A nanobody against a LysR substrate-binding domain

Our target was a LysR substrate-binding domain-containing protein from Actinomycetes. The site combined a helix carrying both hydrophobic and charged side chains, a neighbouring strand with backbone available for hydrogen bonding, and the loops around them.

This was the target sequence: MDDLLATVPGNGARTGIRLGTHPHILLGEWLRLLETELPYRAVDTSLDYSGAVLTHFLANDQVDVVFMGRVADHHAPPLPSGTTERVITIEPCGIALASTHPLASRGRVSLTDLAGETWIPPQGGDDGGTAMLRAACEAAGFTPRFRYAEVDFNSMVGFVAAGFAITLASPTWVPGDGVTVVALSSHSTDCYRVLRWRTATMPTSEIDILHRTYHKLYRSIVQRNTAALRWLADNPDSRPRLLDVPTG

The binder, a 126-residue nanobody, started from this sequence: QVQLVESGGALVQPGGSLRLSCAASGFTVSDASMRWYRQAPGKEREWVAAILRDGGKKTYEDSVKGRFTISRDDARNTVYLQMNSLKPEDTAVYYCAAHTLTRLSGGPNVQARVHWGQGTQVTVSS

Predicted starting complex, target first:
């Protein structure tokens, strides 16, 4: 029989969730939805583009849960002892480039089409993305030029729109201000969206809520974004996979 | 600088009523999720009520539903907890909390923070 007087944790760390996350366009709506779905929890955020920094925060008890992207292989930041990971979404990446770029009208490009381009490297660079991208380009016969490292999201959009560089993009990126996303013909750059948490300190039931609420918003933003819907219809191999919450 | 100051805690008899106030500064209360928590002696702090930023939806812990009402006065930048039909088990220090969202660099980057008041004592005793 459940007690109607059941308590929430009584100190600041026990009444809140400390969420380490990279900045992303769903974060604000996600935090608002969590206020409804976890009304007894207050969420603090620690923001960093670096998967290694976020994972360090988790290992040192500076956050309770991390939301981050990573690649699938040995380039990804290692999982610390005493923590666990759930992959919740797999996103094939596209290429963001200026809308005036000659390749902007193509539905699909290969890495070899990009051999002469300047890249903004994947943000943070230590989530495996920069190493993976360099290795993929070298396997395709060229060494990518990286510039403008560590620009924030808004500066990145402006650099791409002005034609200074290209970058990897999520299928759900809402292009604007002169940026177009084109499909990439290989999956060597797929992004894995993951939750990482310390097993002893985060209830799995709350991890499940974070998972489900993120997916609810992911579906909603895609449904509201005509450009994303059109792009996914034209690029079925680039459809994100929303992985189900494990059933007990 | 965000500050929350609770007031209105008192000694009351069972069945009595009390109104707590939380005066906020450094942010606008309608832009935050405002909440009340309580902590009884020897117990963990527990959530009581919230009023959300989007449309001001109100939510309550089951044991206080129907007896307590959270409300917000935007002109005074103040949140209230009206407590009716008080019981001895409502005895606790009551804390106001603000869950704020702050835009960083003016873009899609947001940061969430929880701010706590100092607390106000409510004692329900004959």
């Amino acid at each position: 029989m459940d007690d109607l007087l059941a308590t929430v944790p009584g100190n600041g760390a026990r009444t809140g969730i400390r969420l380490g996350t990279h900045p992303h366009i769903l974060l604000g709506e996600w935090l608002r939805l969590l206020e409804t779905e976890l009304p007894y929890r207050a969420v603090d955020t620690s923001l960093d583009y670096s998967g290694a920094v976020l994972t360090h925060f988790l290992a040192n008890d500076q956050v309770d849960v991390v939301f981050m992207g990573r690649v699938a292989d040995h380039h990804a930041p290692p999982l610390p002892s005493g923590t666990t990971e759930r992959v919740i979404t797999i996103e094939p990446c596209g290429i963001a480039l200026a809308s005036t770029h000659p390749l902007a009208s193509r539905g699909r490009v290969s890495l070899t089409d990009l051999a002469g381009e300047t890249w903004i490297p994947p943000q943070g660079g230590d989530d495996g993305g920069t190493a993976m991208l360099r290795a993929a380009c070298e396997a395709a016969g060229f060494t990518p030029r990286f510039r403008y490292a560590e620009v924030d999201f808004n500066s990145m959009v402006g650099f791409v729109a002005a034609g200074f560089a290209i970058t990897l993009a999520s299928p759900t990126w809402v292009p604007g201000d002169g940026v177009t996303v084109v499909a990439l013909s290989s999956h060597s750059t797929d992004c894995y969206r993951v939750l990482r948490w310390r097993t002893a300190t985060m209830p799995t039931s709350e991890i499940d809520i974070l998972h489900r609420t993120y997916h609810k918003l992911y579906r909603s933003i895609v449904q509201r974004n005509t450009a994303a819907l059109r792009w996914l219809a034209d690029n079925p191999d680039s459809r994100p996979r929303l992985l189900d919450v494990p059933t007990g | 600088q965000v500050q929350l100051v609770e007031s209105g805690g008192a000694l009351v008899q069972p069945g009595g009523s009390l109104r707590l106030s939380c005066a906020a500064s450094g942010f606008t209360v309608s832009d935050a999720s405002m909440r009340w928590y309580r902590q009884a002696p020897g117990k963990e702090r527990e959530w009581v009520a919230a009023i959300l930023r989007d449309g001001g939806k109100k939510t309550y812990e089951d044991s206080v539903k129907g007896r307590f009402t959270i409300s917000r006065d935007d002109a005074r930048n103040t949140v209230y907890l009206q407590m009716n039909s008080l019981k001895p088990e409502d005895t606790a220090v009551y804390y106001c909390a603000a869950h704020t969202l702050t835009r960083l660099s003016g873009g899609p980057n947001v940061q969430a923070r929880v701010h706590w008041g100092q607390g106000t004592q409510v004692t329900v005793s004959s």

Every structure and every effect on binding here was computed, not measured. Residue numbers simply follow each chain, with no antibody numbering scheme.

At the start, the binder's CDR3 ran along the target strand from A42 to T45 and reached across L31 to I25 and F153. CDR2 made salt bridges with the target's R32 and E35, while framework residues met its loops. Each variant was built on the best design so far, the baseline, and compared with it.

We begin in CDR3. In this binder, A112K reduced predicted binding, so the baseline stayed as it was. The alanine had rested against the target's L31 while its backbone hydrogen-bonded with T45. The lysine variant could not be placed reliably on the target, so we can only infer that a long, charged side chain fitted poorly between helix and strand.

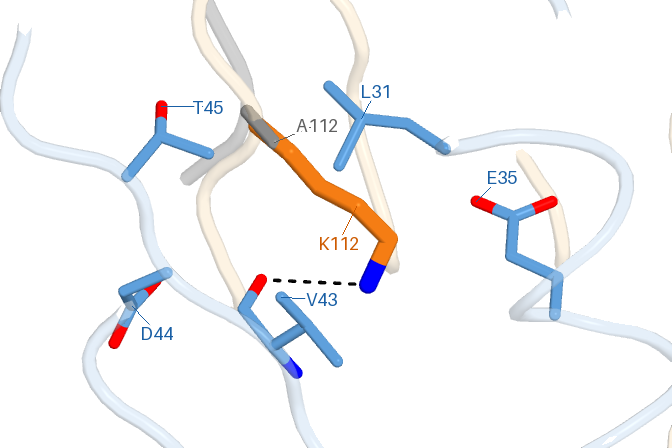
A112K is shown with the old side chain in gray, the new one in orange, and target residues L31, E35, V43, D44 and T45 in blue. Only one of the repeated predictions is pictured each time, with dashes for its possible hydrogen bonds; some don't hold up in repeat predictions, and the text doesn't count them.

Think of the edit next door, R113I, as a downgrade to predicted binding, and it was dropped. The arginine had made a hydrogen bond to the backbone of the target's T45. No trustworthy model of the new complex emerged, but an isoleucine side chain cannot donate such a bond, which may explain the loss.

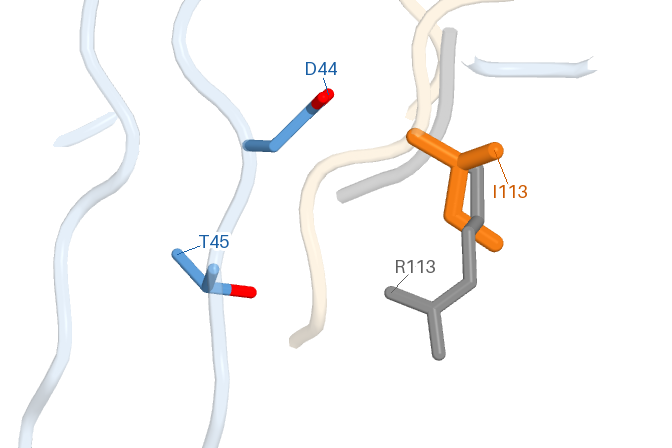
R113I is shown beside target residues D44 and T45.

The next variant carried P108Y, also in CDR3, and the computed verdict was strongly stabilizing for binding. Proline had touched the target's I25 and F153. Tyrosine kept both and extended to P23 and H24, although the binder's R45 lost contact with the target's G10. The broad aromatic ring probably covered this ring-rich patch better than proline could. This variant became the baseline.

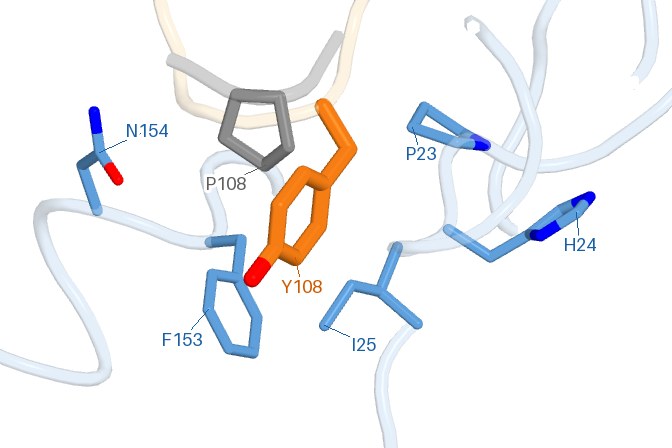
P108Y is shown with target residues P23, H24, I25 and F153.

In this new baseline, the CDR2 edit L52Y left predicted binding about the same. Like leucine, tyrosine lay against the target's E35 and T36, and it added a hydrogen bond to the E35 backbone. The binder's R35 gained bonds to the backbone of target E35 and P39, but the binder's H99 lost its bonds to E35 and V43. Gains and losses may have cancelled, and leucine stayed.

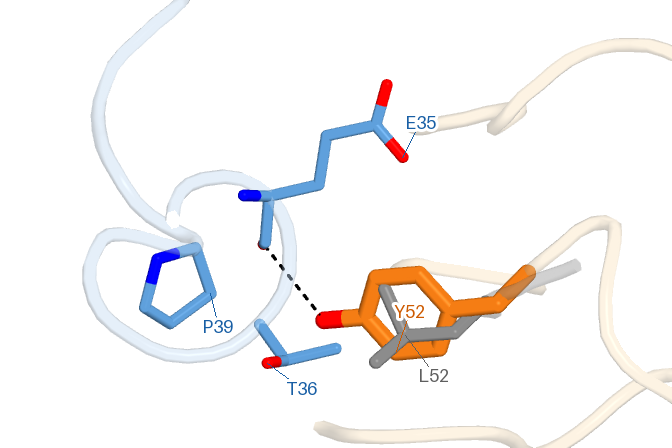
L52Y is shown with target residues E35, T36 and P39.

Back in CDR3, think of V110A as a step down in modelled binding. Valine had nestled against L27, G28 and L31 on the target helix, which alanine only grazed. The binder's R113 gained a salt bridge with target D44, but its V114 lost a hydrogen bond to that residue and its Y108 drew away from P23. Trimming the valine likely left a hydrophobic patch underfilled, and the edit was set aside.

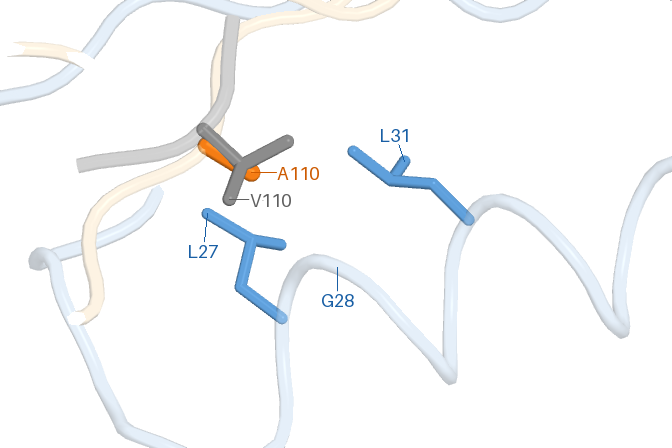
V110A is shown with target residues L27, G28 and L31.

Then came a variant with two CDR3 edits, Y108W and N109G, and the predicted verdict was stabilizing. Tryptophan held on to the target's H24, I25 and F153, though not P23. Asparagine had also leaned on P23, whereas glycine hardly reached it. The larger ring may have suited the patch, or glycine may have let the loop settle, but neither edit could be credited alone. Both went into the baseline.

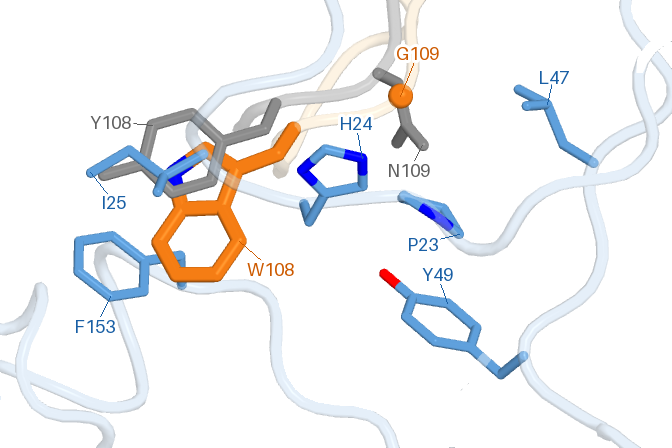
Y108W and N109G are shown with target residues P23, H24, I25, L47 and F153.

In this binder, pairing L52F in CDR2 with L101D in CDR3 sharply reduced predicted binding, and neither was kept. L52 had contacted the target's E35 and T36, and L101 its L31 and R32. The variant's placement was too uncertain to read new contacts. Since an aromatic ring had been tolerated at position 52, suspicion fell on putting aspartate's charge beside hydrophobic L31, though that edit was never tried alone.

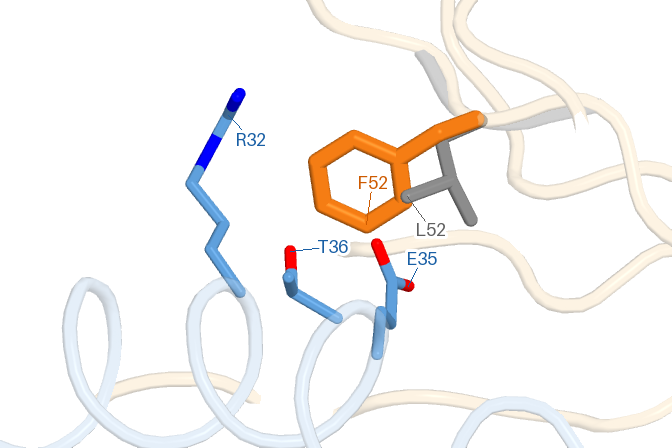
L52F is shown with the variant overlaid on the earlier design's pose, near target residues R32, E35 and T36.

Think of R53Y, in CDR2, as a major downgrade to computed binding. Arginine had sat close to the target's like-charged R32, but it had also formed a salt bridge with E35. Tyrosine removed the repulsion and hydrogen-bonded to R32, and the binder's S33 traded packing on E35 for a hydrogen bond. Apparently the lost salt bridge was worth more than all of that, and arginine remained.

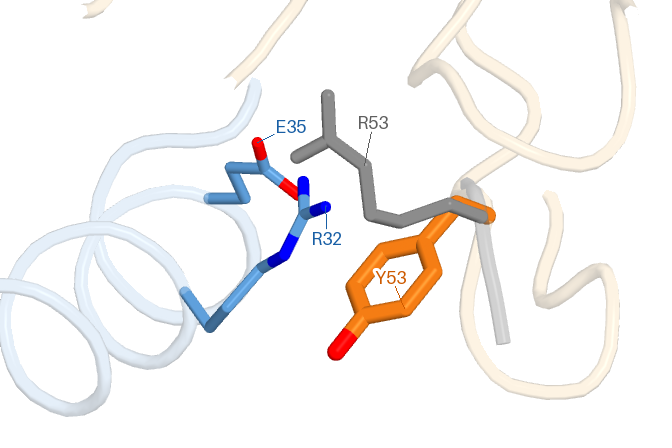
R53Y is shown with target residues R32 and E35.

For the neighbouring edit, L52R, the predicted verdict was strongly destabilizing. Arginine made a hydrogen bond to the target's T36 but gave up leucine's packing against E35 and T36. The binder's S33 and A112 also lost packing, against E35 and T45 respectively. Leucine and tyrosine had both covered this part of the helix, so snug contact seemed to matter more than a polar bond. The baseline stood.

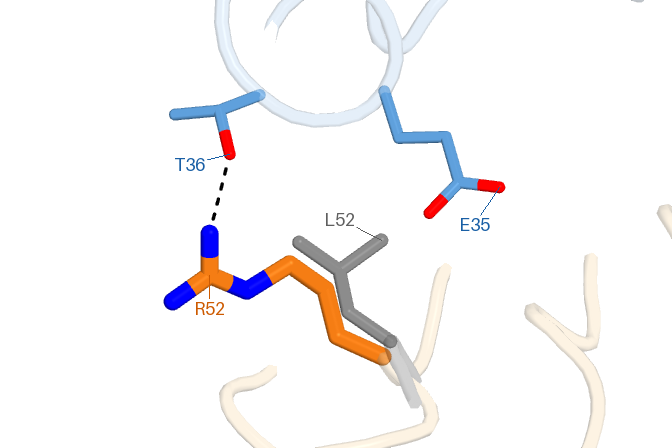
L52R is shown with target residues E35 and T36.

In this binder, H99N, near the start of CDR3, boosted predicted binding. Histidine had contacted the target's E35 and V43, hydrogen-bonding to both. Asparagine kept the bond to the V43 backbone, let go of E35 and settled against A42. The binder's R35 and Y37 gained bonds to the target backbone at P39 and Y40, while its L101 and A112 lost some helix contact. Perhaps the smaller side chain let the nanobody sit closer to that target loop. The edit was carried forward.

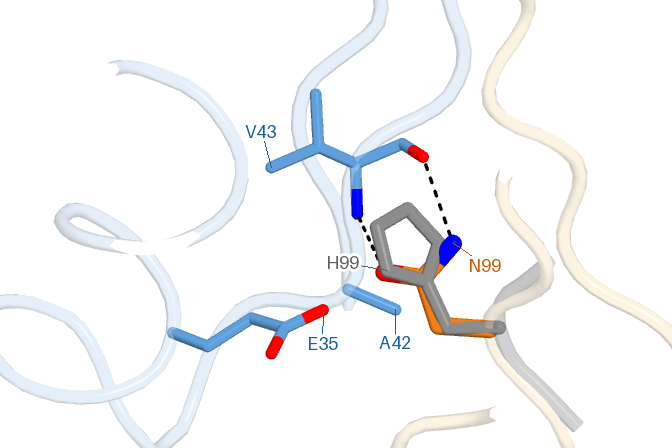
H99N is shown with target residues E35, A42 and V43.

Further along CDR3, think of G109Y as a setback for expected binding. Where glycine had only brushed the target, tyrosine pressed on P23 and H24, and the binder's Q111 picked up L47. Yet the binder's W108 lost the target's H24, V110 lost L31, and L52 lost T36. The new ring seemed to make its contacts at the expense of more useful ones, and glycine stayed.

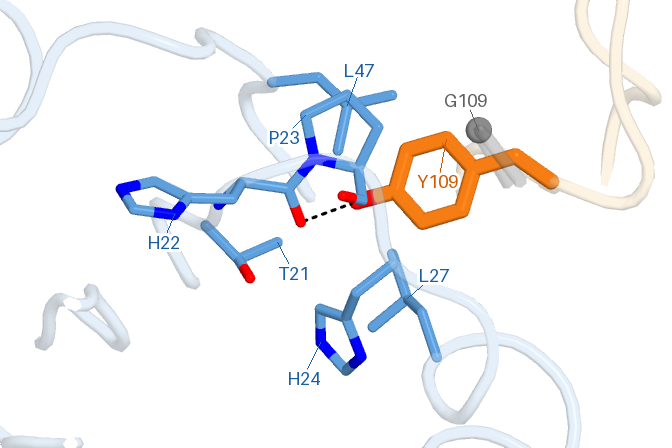
G109Y is shown with target residues including P23, H24 and L47.

Another variant combined W108P with G109I, and the computed verdict was destabilizing. Isoleucine reached the target's P23 and H24, but proline retained only a glancing contact with I25 in place of tryptophan's spread over H24, I25 and F153. The binder's V110 also came away from L27 and L31, despite gains at Q111 and A112. Bulk at 109 apparently could not replace an aromatic ring at 108. Both edits were discarded.

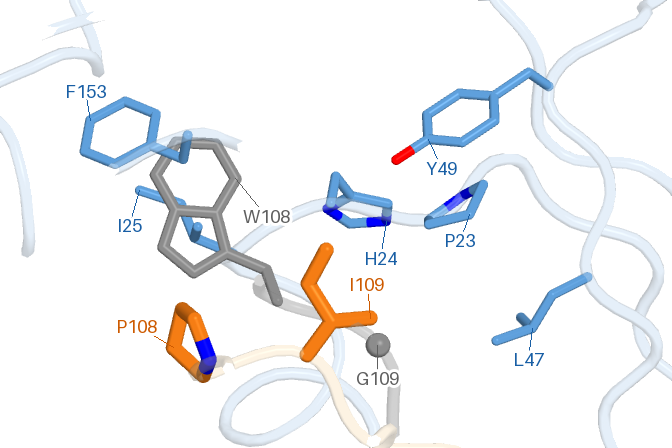
W108P and G109I are shown with target residues P23, H24, I25, L47 and F153.

In this binder, the CDR3 pair W108Y and V114L lowered predicted binding, leaving the baseline unchanged. Tyrosine touched the same target residues as tryptophan. Leucine kept valine's contact with target A42 and its backbone hydrogen bond to D44, but no longer packed against D44. The binder's Y37 also lost its bond to the target's Y40. The smaller ring, the longer leucine or both could have been responsible.

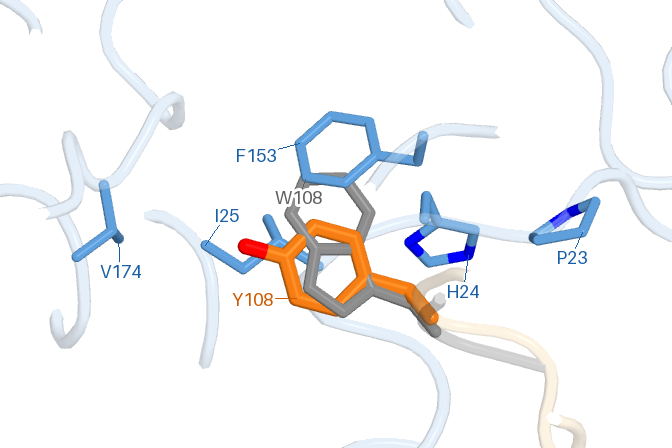
W108Y is shown with target residues P23, H24, I25 and F153.

Think of N99D, in CDR3, as a steep downgrade to modelled binding, and it was not kept. Aspartate preserved asparagine's contacts with the target's A42 and V43, but placed a negative charge near E35. Other contacts shifted both ways: the binder's G106 gained a backbone bond with target F153, for instance, while its L101 lost L31. With the two side chains so alike in shape, repulsion was the likeliest explanation.

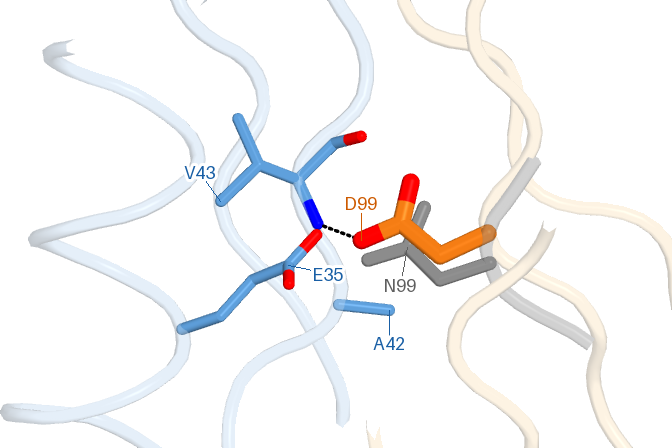
N99D is shown with target residues E35, A42 and V43.

The best design overall therefore carried H99N, P108W and N109G. It was predicted to bind far better than the starting nanobody, and its interface was modelled with confidence.

This was its sequence: QVQLVESGGALVQPGGSLRLSCAASGFTVSDASMRWYRQAPGKEREWVAAILRDGGKKTYEDSVKGRFTISRDDARNTVYLQMNSLKPEDTAVYYCAANTLTRLSGGWGVQARVHWGQGTQVTVSS

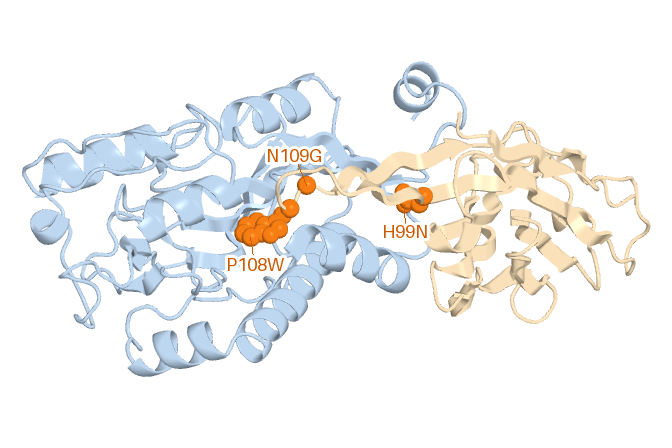
The whole final complex is shown with the target in pale blue, the binder in pale orange, and the side chains changed by H99N, P108W and N109G as orange spheres.

So what did this target want from a binder? The predictions favored a large aromatic residue at binder position 108, against the target's H24, I25 and F153, best of all as tryptophan paired with glycine at 109. They favored valine over alanine at 110 to fill the hydrophobic face of the helix, with L101 alongside. Along the target strand, they favored neutral asparagine at 99 and the original A112, R113 and V114 with their hydrogen bonds. In CDR2, they favored leucine or tyrosine at 52 for packing, and arginine at 53 to pair with the target's E35.

The things to avoid, by the same predictions, were a negative charge at binder position 99 and probably at 101, a long positive side chain at 52 or 112, bulk at 109, and giving up the arginine at 53 or 113.